The target is a C2 domain-containing protein from Bdelloidea: MAGQLSITIVEAKALDDDDVFGGSNDAYVEVYIDDDYKQRTATISNSNNPQWNETFQFRVEPNQNHIHIKIYDDDGAAGRDAVGSAKIDLKPVKATGHFENWVKLPKLFGLGSHGQVYVCMSFQG

Starting antibody Fv, with heavy (HC) and light (LC) chains each numbered sequentially: VH: QITLKESGPTLVKPTQTLTLTCTFSGFSRNINRLIISWIRQPPGKALEWLALIFMGGDDANNPSLKSRLTVTKDTSKNQVVLTMTNMDPVDTATYYCARLDIENAFDYWGQGTLVTVSS VL: DIQMTQSPSSLSTSVGDRVTITCRASQGIDNKLAWYQQKPGKAPKLLIYEASTLYSGVASRFSGSGSGTDFTFTISSLQPEDVATYFCQQGKTLPLTFGQGTKLEIK

All structures and binding outcomes here are computed predictions, not measurements.

## Round 1: HC N30S/LC D30S

Incorporating HC N30S/LC D30S is predicted to reduce affinity. Serine replaces an amide in CDR-H1 and a negative charge in CDR-L1. Neither the start nor this variant can be placed reliably on the target, so contacts cannot explain the loss. The start remains the baseline.

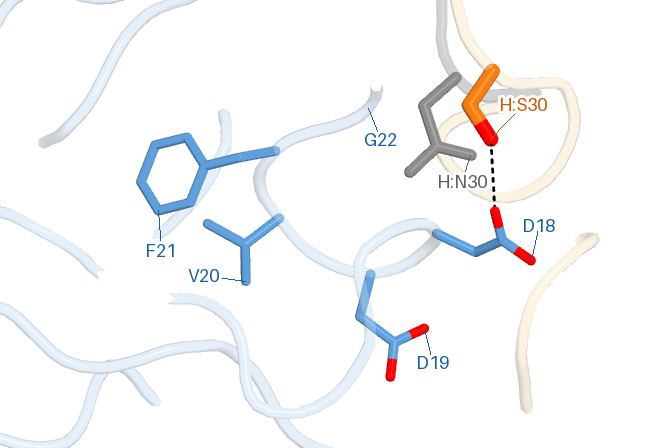
HC N30S, with the old side chain gray, the new one orange and target residues Asp18 to Gly22 blue. Here and below, any dashes link polar atoms that lie close in one sampled model; a bond that most other predictions lack is treated as absent in the text.

## Round 2: HC N30S

When HC N30S goes in alone, predicted affinity holds. HC Ser30 only grazes target Asp19 and Ser24. The tie suggests that the previous loss involves LC D30S, by itself or in combination. The baseline is unchanged.

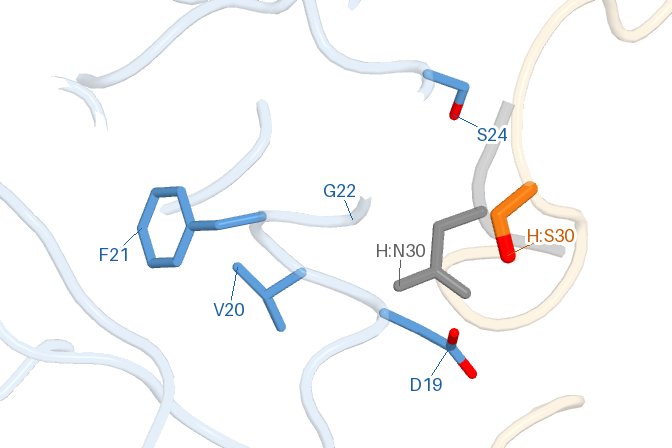
HC N30S beside target Asp19, Val20 and Ser24.

## Round 3: HC Y108S

Against the baseline, HC Y108S likely ties on binding. This removes an aromatic ring from CDR-H3, and the serine has no consistent target partner. The ring appears dispensable in this background, but the substitution is not kept.

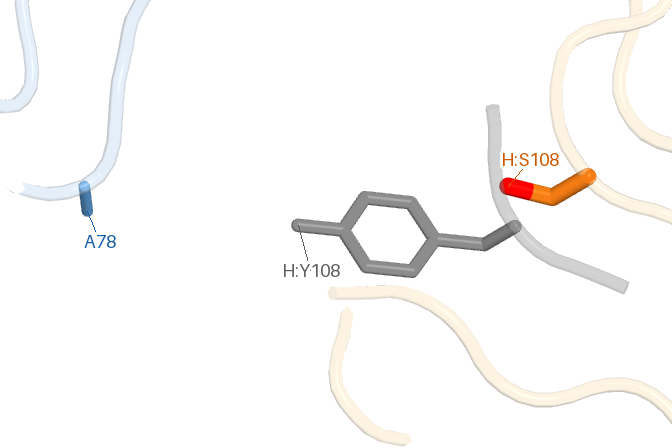
HC Y108S with target Ala78.

## Round 4: LC N31R

The computed verdict on LC N31R is inconsequential. The longer, positive side chain in CDR-L1 forms a salt bridge with target Asp35, yet that pairing brings no overall advantage. The start is still the baseline.

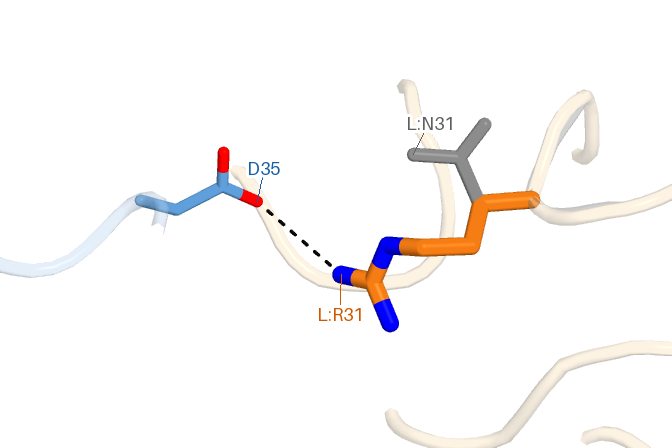
LC N31R near target Asp35, with the old binder laid onto the new pose.

## Round 5: HC R33L/D59K

The modelled interface with HC R33L/D59K is likely better than the baseline's, and the binder now takes a well-defined position. In CDR-H1, HC Leu33 rests against target Val20, Asp73 and Val83, where the two valines plausibly suit a nonpolar side chain. HC Lys59 reverses a charge in CDR-H2 but only brushes target Leu111. Neither substitution can be credited separately, and both carry forward.

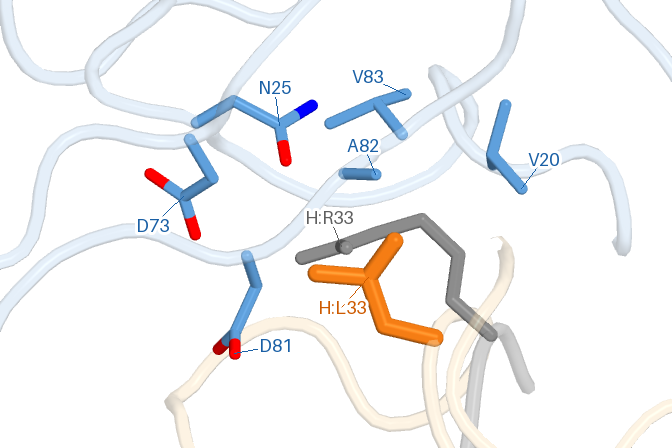
HC R33L among target Val20, Asp73, Asp81 and Val83.

## Round 6: HC I35V/F54D

Incorporating HC I35V/F54D is expected to reduce affinity. In the baseline, HC Phe54 of CDR-H2 covers target loop residues Leu108, Leu111 and Gly112, while HC Ile35 of CDR-H1 just reaches Leu108. The variant has no dependable binding position. Putting a carboxylate against leucines is a plausible cause, though the shorter HC Val35 may contribute. Both are dropped.

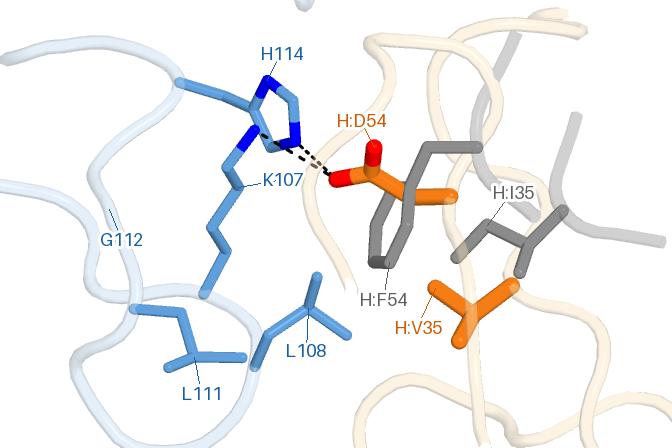
HC I35V/F54D with target Leu108, Leu111 and Gly112.

## Round 7: HC N104A/LC L94V

With HC N104A/LC L94V in the binder, predicted affinity rises. Both original side chains, in CDR-H3 and CDR-L3, lie against target Phe109. LC Val94 keeps that contact, while HC Ala104 only skims target Leu108 and Phe109.

HC Leu52 now meets target Phe109 and HC Glu103 meets target Lys70, although HC Phe54 leaves target Leu108. Together, the smaller side chains may let the target loop settle between the chains. Both join the baseline.

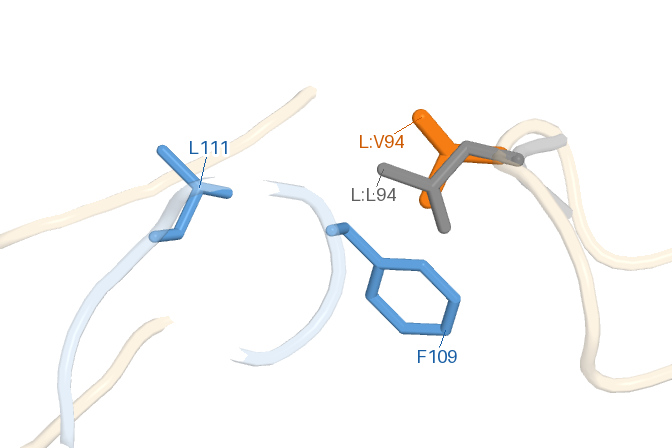
LC L94V beside target Phe109 and Leu111.

## Round 8: HC F54Y/I102V

Against the baseline, HC F54Y/I102V is predicted to lose heavily on binding. HC Tyr54 keeps target Leu111, trades Gly112 for Lys107 and His114, and hydrogen-bonds to the Leu108 backbone. In CDR-H3, HC Ile102 spans target strand residues Ala82, Val83 and Gly84, whereas valine reaches only Ala82.

HC Asp58 exchanges its hold on target Gly112 for a salt bridge with Lys107, and HC Arg29 gains one with target Asp75. These new polar contacts apparently cannot offset the disturbed packing, though either substitution could be responsible. Neither is kept.

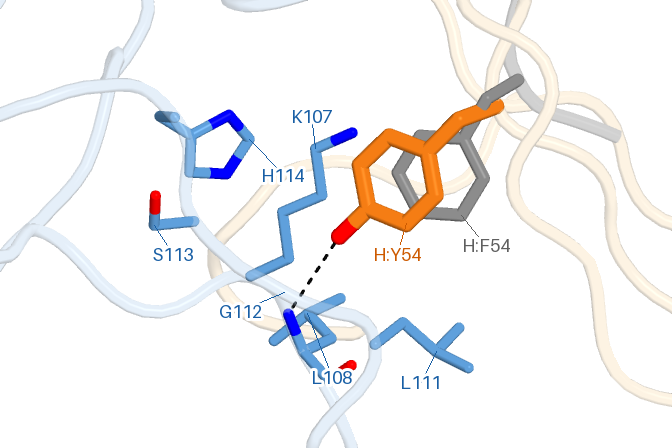
HC F54Y against the target segment from Lys107 to His114.

## Round 9: LC V94W

The computed verdict on LC V94W is strongly detrimental. Tryptophan lies against target Phe109, as valine does. Elsewhere, HC Leu100 gains contact with target Leu108, and HC Glu103 loses its packing against target Lys70. The bulky indole may disturb the surrounding fit, but these modest changes do not fully explain so large a loss. Valine stays.

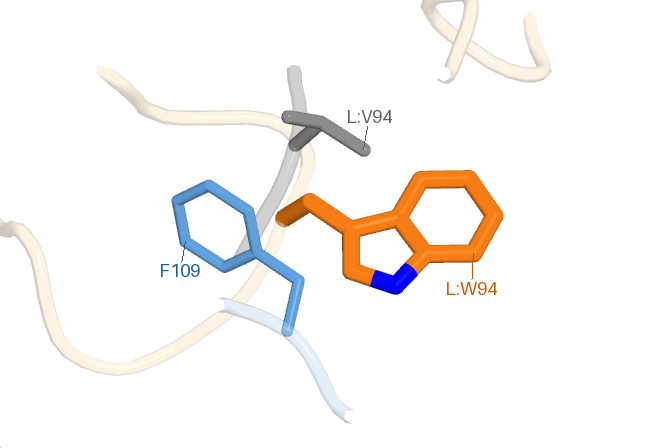
LC V94W beside target Phe109.

## Round 10: HC F54L/LC K92Y

The modelled interface with HC F54L/LC K92Y is likely worse than the baseline's. HC Leu54 retains target Leu111 but not Gly112, and HC Asp58 also stops packing against that glycine. LC position 92, in CDR-L3, has only a glancing contact with target Phe109 as either residue. The contacts point toward the missing ring at HC position 54, without isolating it. The baseline stands.

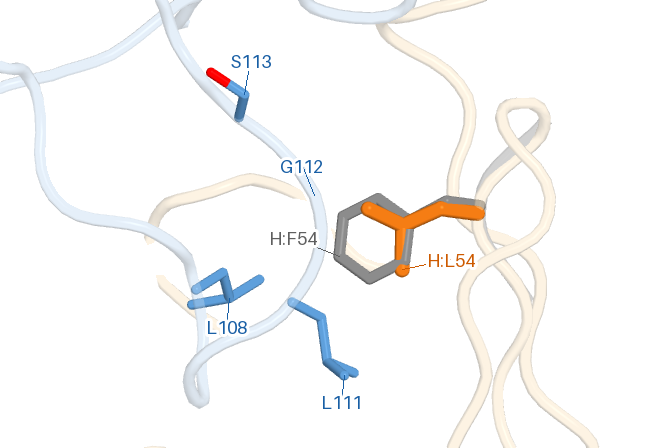
HC F54L with target Leu108, Leu111 and Gly112.

## Round 11: HC D101K

Incorporating HC D101K is predicted to boost affinity. In CDR-H3, HC Asp101 makes only marginal contact with target Leu108, whereas lysine forms a salt bridge with Asp81 on a target strand. A long, positive side chain plausibly suits this aspartate-rich surface better than another acid. HC Ser28 also gains a hydrogen bond to target Asp75, and HC Phe54 regains target Leu108. The substitution carries forward.

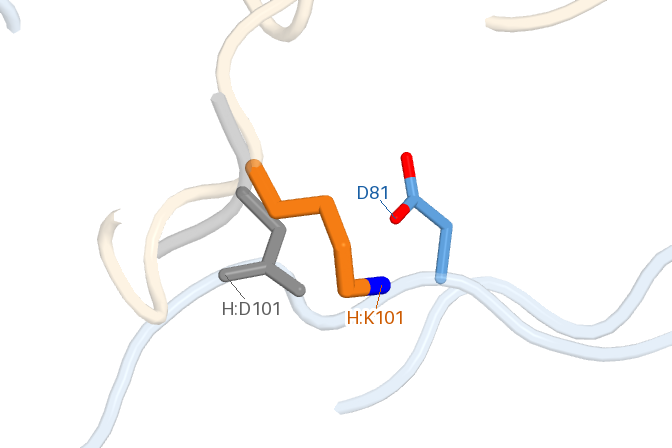
HC D101K with target Asp81.

## Round 12: HC L33R/K101N

When HC L33R/K101N goes into the binder, predicted affinity falls sharply. HC Arg33 gives up target Val20 but hydrogen-bonds to Asn25 and forms salt bridges with Asp73 and Asp81. HC Asn101 loses the lysine's bridge to target Asp81.

HC Arg29 loses its own bridge to that aspartate, and HC Asn30 lets go of target Gly23 and Asn25. The new arginine seems to take partners from its neighbours, though its effect cannot be separated from the loss of the lysine. Neither substitution is kept.

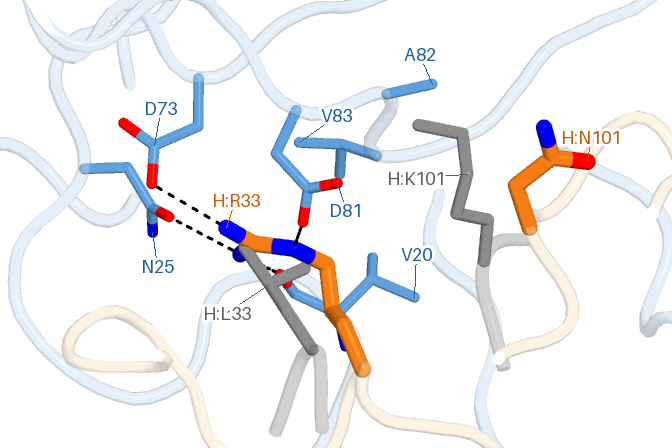
HC L33R/K101N among target Val20, Asn25, Asp73 and Asp81.

## Round 13: HC N30H

Against the baseline, HC N30H likely loses on predicted binding. HC Asn30 hydrogen-bonds to the target's Val20 backbone and Asn25 while resting on Gly23. Histidine engages target Asp73 instead. HC Arg29 loses its packing and backbone hydrogen bond there, picking up target Ser24 and Asp26, and HC Ser28 loses its bond to target Asp75. The larger ring appears to reorganize the CDR-H1 network, and it is not adopted.

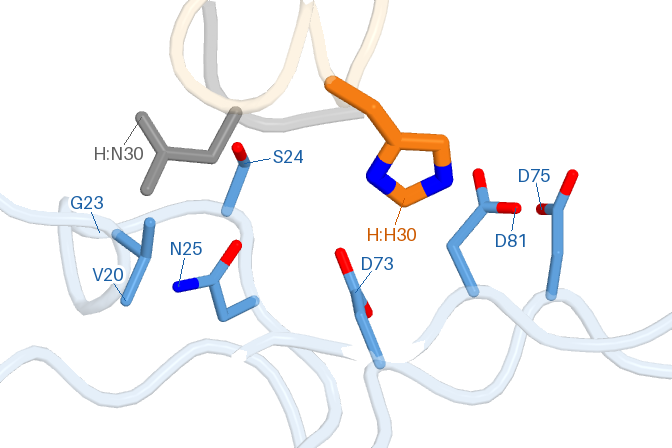
HC N30H with target Val20, Gly23, Asn25 and Asp73.

## Round 14: HC N30S

The computed verdict on HC N30S in this baseline is detrimental. Serine stays near target Gly23, Ser24 and Asn25 but seems too short to make asparagine's hydrogen bonds. HC Arg29 also loses its bond to the target Asp73 backbone. The same substitution is neutral in round 2, which suggests that asparagine matters once the surrounding interface positions it. HC Asn30 stays.

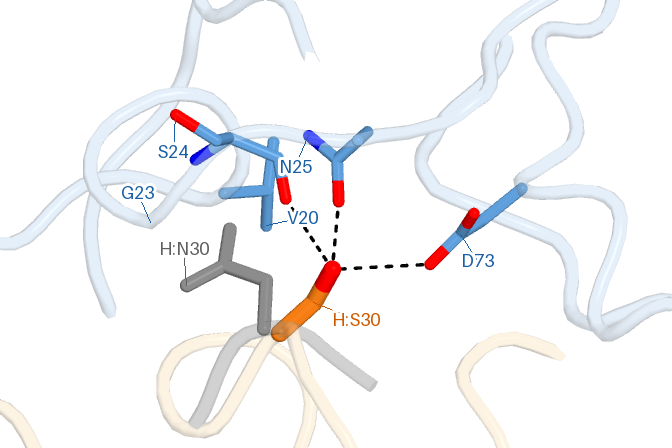
HC N30S near target Val20, Gly23, Ser24 and Asn25.

## Round 15: HC N32Q

The modelled interface with HC N32Q is likely on a par with the baseline's. In CDR-H1, HC Asn32 hydrogen-bonds to the target backbone at Asp17 and Asp19 and lies against Asp18 and Asp19. Glutamine keeps only the Asp19 packing, and HC Arg29 loses its bridge to target Asp81. The contacts do not explain why these losses are tolerated. The baseline is unchanged.

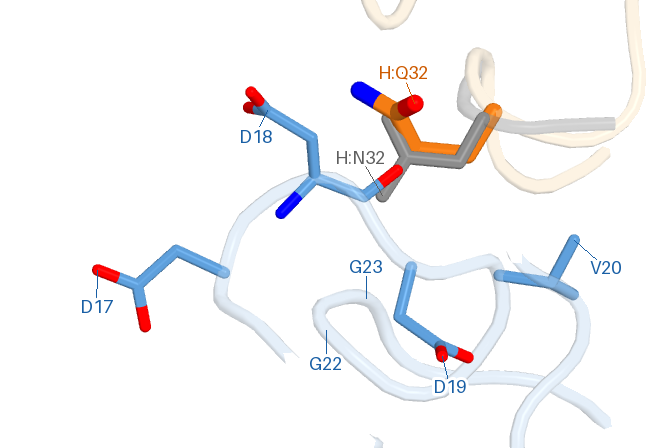
HC N32Q beside target Asp17, Asp18 and Asp19.

## Round 16: HC N30S/K101S

Incorporating HC N30S/K101S is expected to reduce affinity greatly. HC Ser101 lacks the salt bridge to target Asp81, and HC Ser30 leaves asparagine's partners for target Asp73. The binder shifts, with HC Arg29 trading target Asp73 for Asp26. The loss exceeds that of HC N30S alone, supporting a role for the lysine. Both substitutions are dropped.

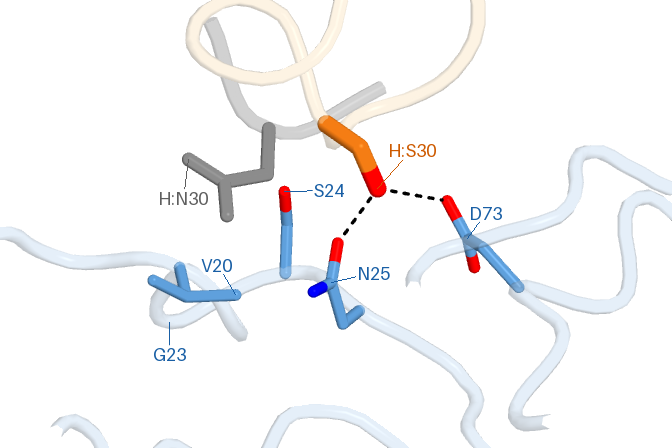
HC N30S with target Val20, Asn25 and Asp73.

## Round 17: HC N30H/LC V94L

With HC N30H/LC V94L in the binder, predicted affinity falls. HC His30 again leaves target Val20, Gly23 and Asn25 for Asp73, and HC Ser28 and Arg29 lose contacts as in round 13. LC Leu94 meets target Phe109, as valine does. The result resembles that of histidine alone, so it says little about leucine. Neither is kept.

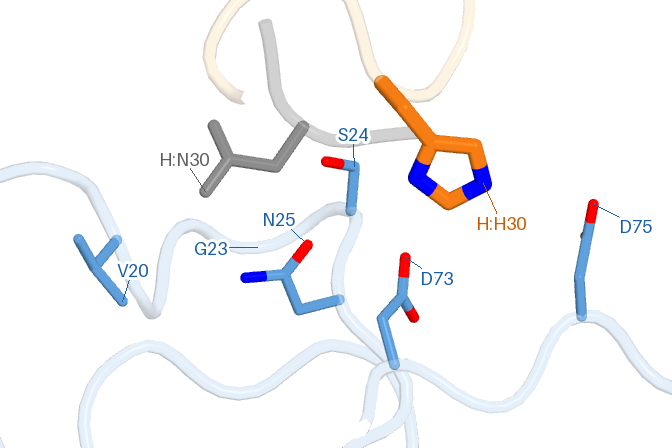
HC N30H among target Gly23, Asn25, Asp73 and Asp75.

## The best design

The round 11 design, carrying HC R33L/D59K/D101K/N104A and LC L94V, is the best overall. Its interface is confidently modelled, and it is predicted to bind far better than the start.

Its sequence: VH: QITLKESGPTLVKPTQTLTLTCTFSGFSRNINLLIISWIRQPPGKALEWLALIFMGGDKANNPSLKSRLTVTKDTSKNQVVLTMTNMDPVDTATYYCARLKIEAAFDYWGQGTLVTVSS VL: DIQMTQSPSSLSTSVGDRVTITCRASQGIDNKLAWYQQKPGKAPKLLIYEASTLYSGVASRFSGSGSGTDFTFTISSLQPEDVATYFCQQGKTVPLTFGQGTKLEIK

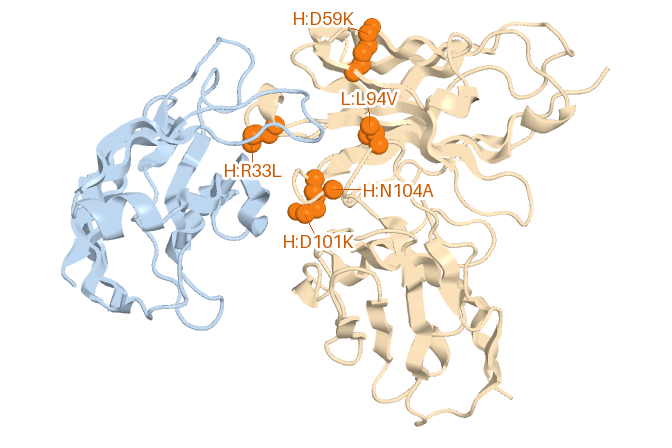
The final complex, with the target pale blue, the binder pale orange and side chains that differ from the start as orange spheres.

## What this target wants

The predictions favor positive side chains facing the target's acidic strands: HC Arg29, Arg99 and Lys101 converge on target Asp81, and HC Arg29 also pairs with target Asp73. Target Lys70 takes the opposite charge, from HC Glu103 and LC Glu50. Asparagine is preferred at HC position 30, where it bonds to the target's Val20 backbone and Asn25.

Nonpolar patches are best matched in the models by HC Leu33 on target Val20 and Val83, HC Ile102 along target Ala82 to Gly84, and HC Phe54 over target Leu108, Leu111 and Gly112. Around target Phe109, they favor the aliphatic HC Leu52, LC Val94 and LC Leu96, with a small HC Ala104 nearby.

The predictions argue against tryptophan at LC position 94, histidine or serine at HC position 30, and removing the positive charge at HC position 101. Replacing HC Phe54, shortening HC Ile102 and restoring HC Arg33 also look unfavorable, though that evidence comes only from paired substitutions. An added salt bridge is no assurance of better predicted binding, particularly when it displaces existing contacts.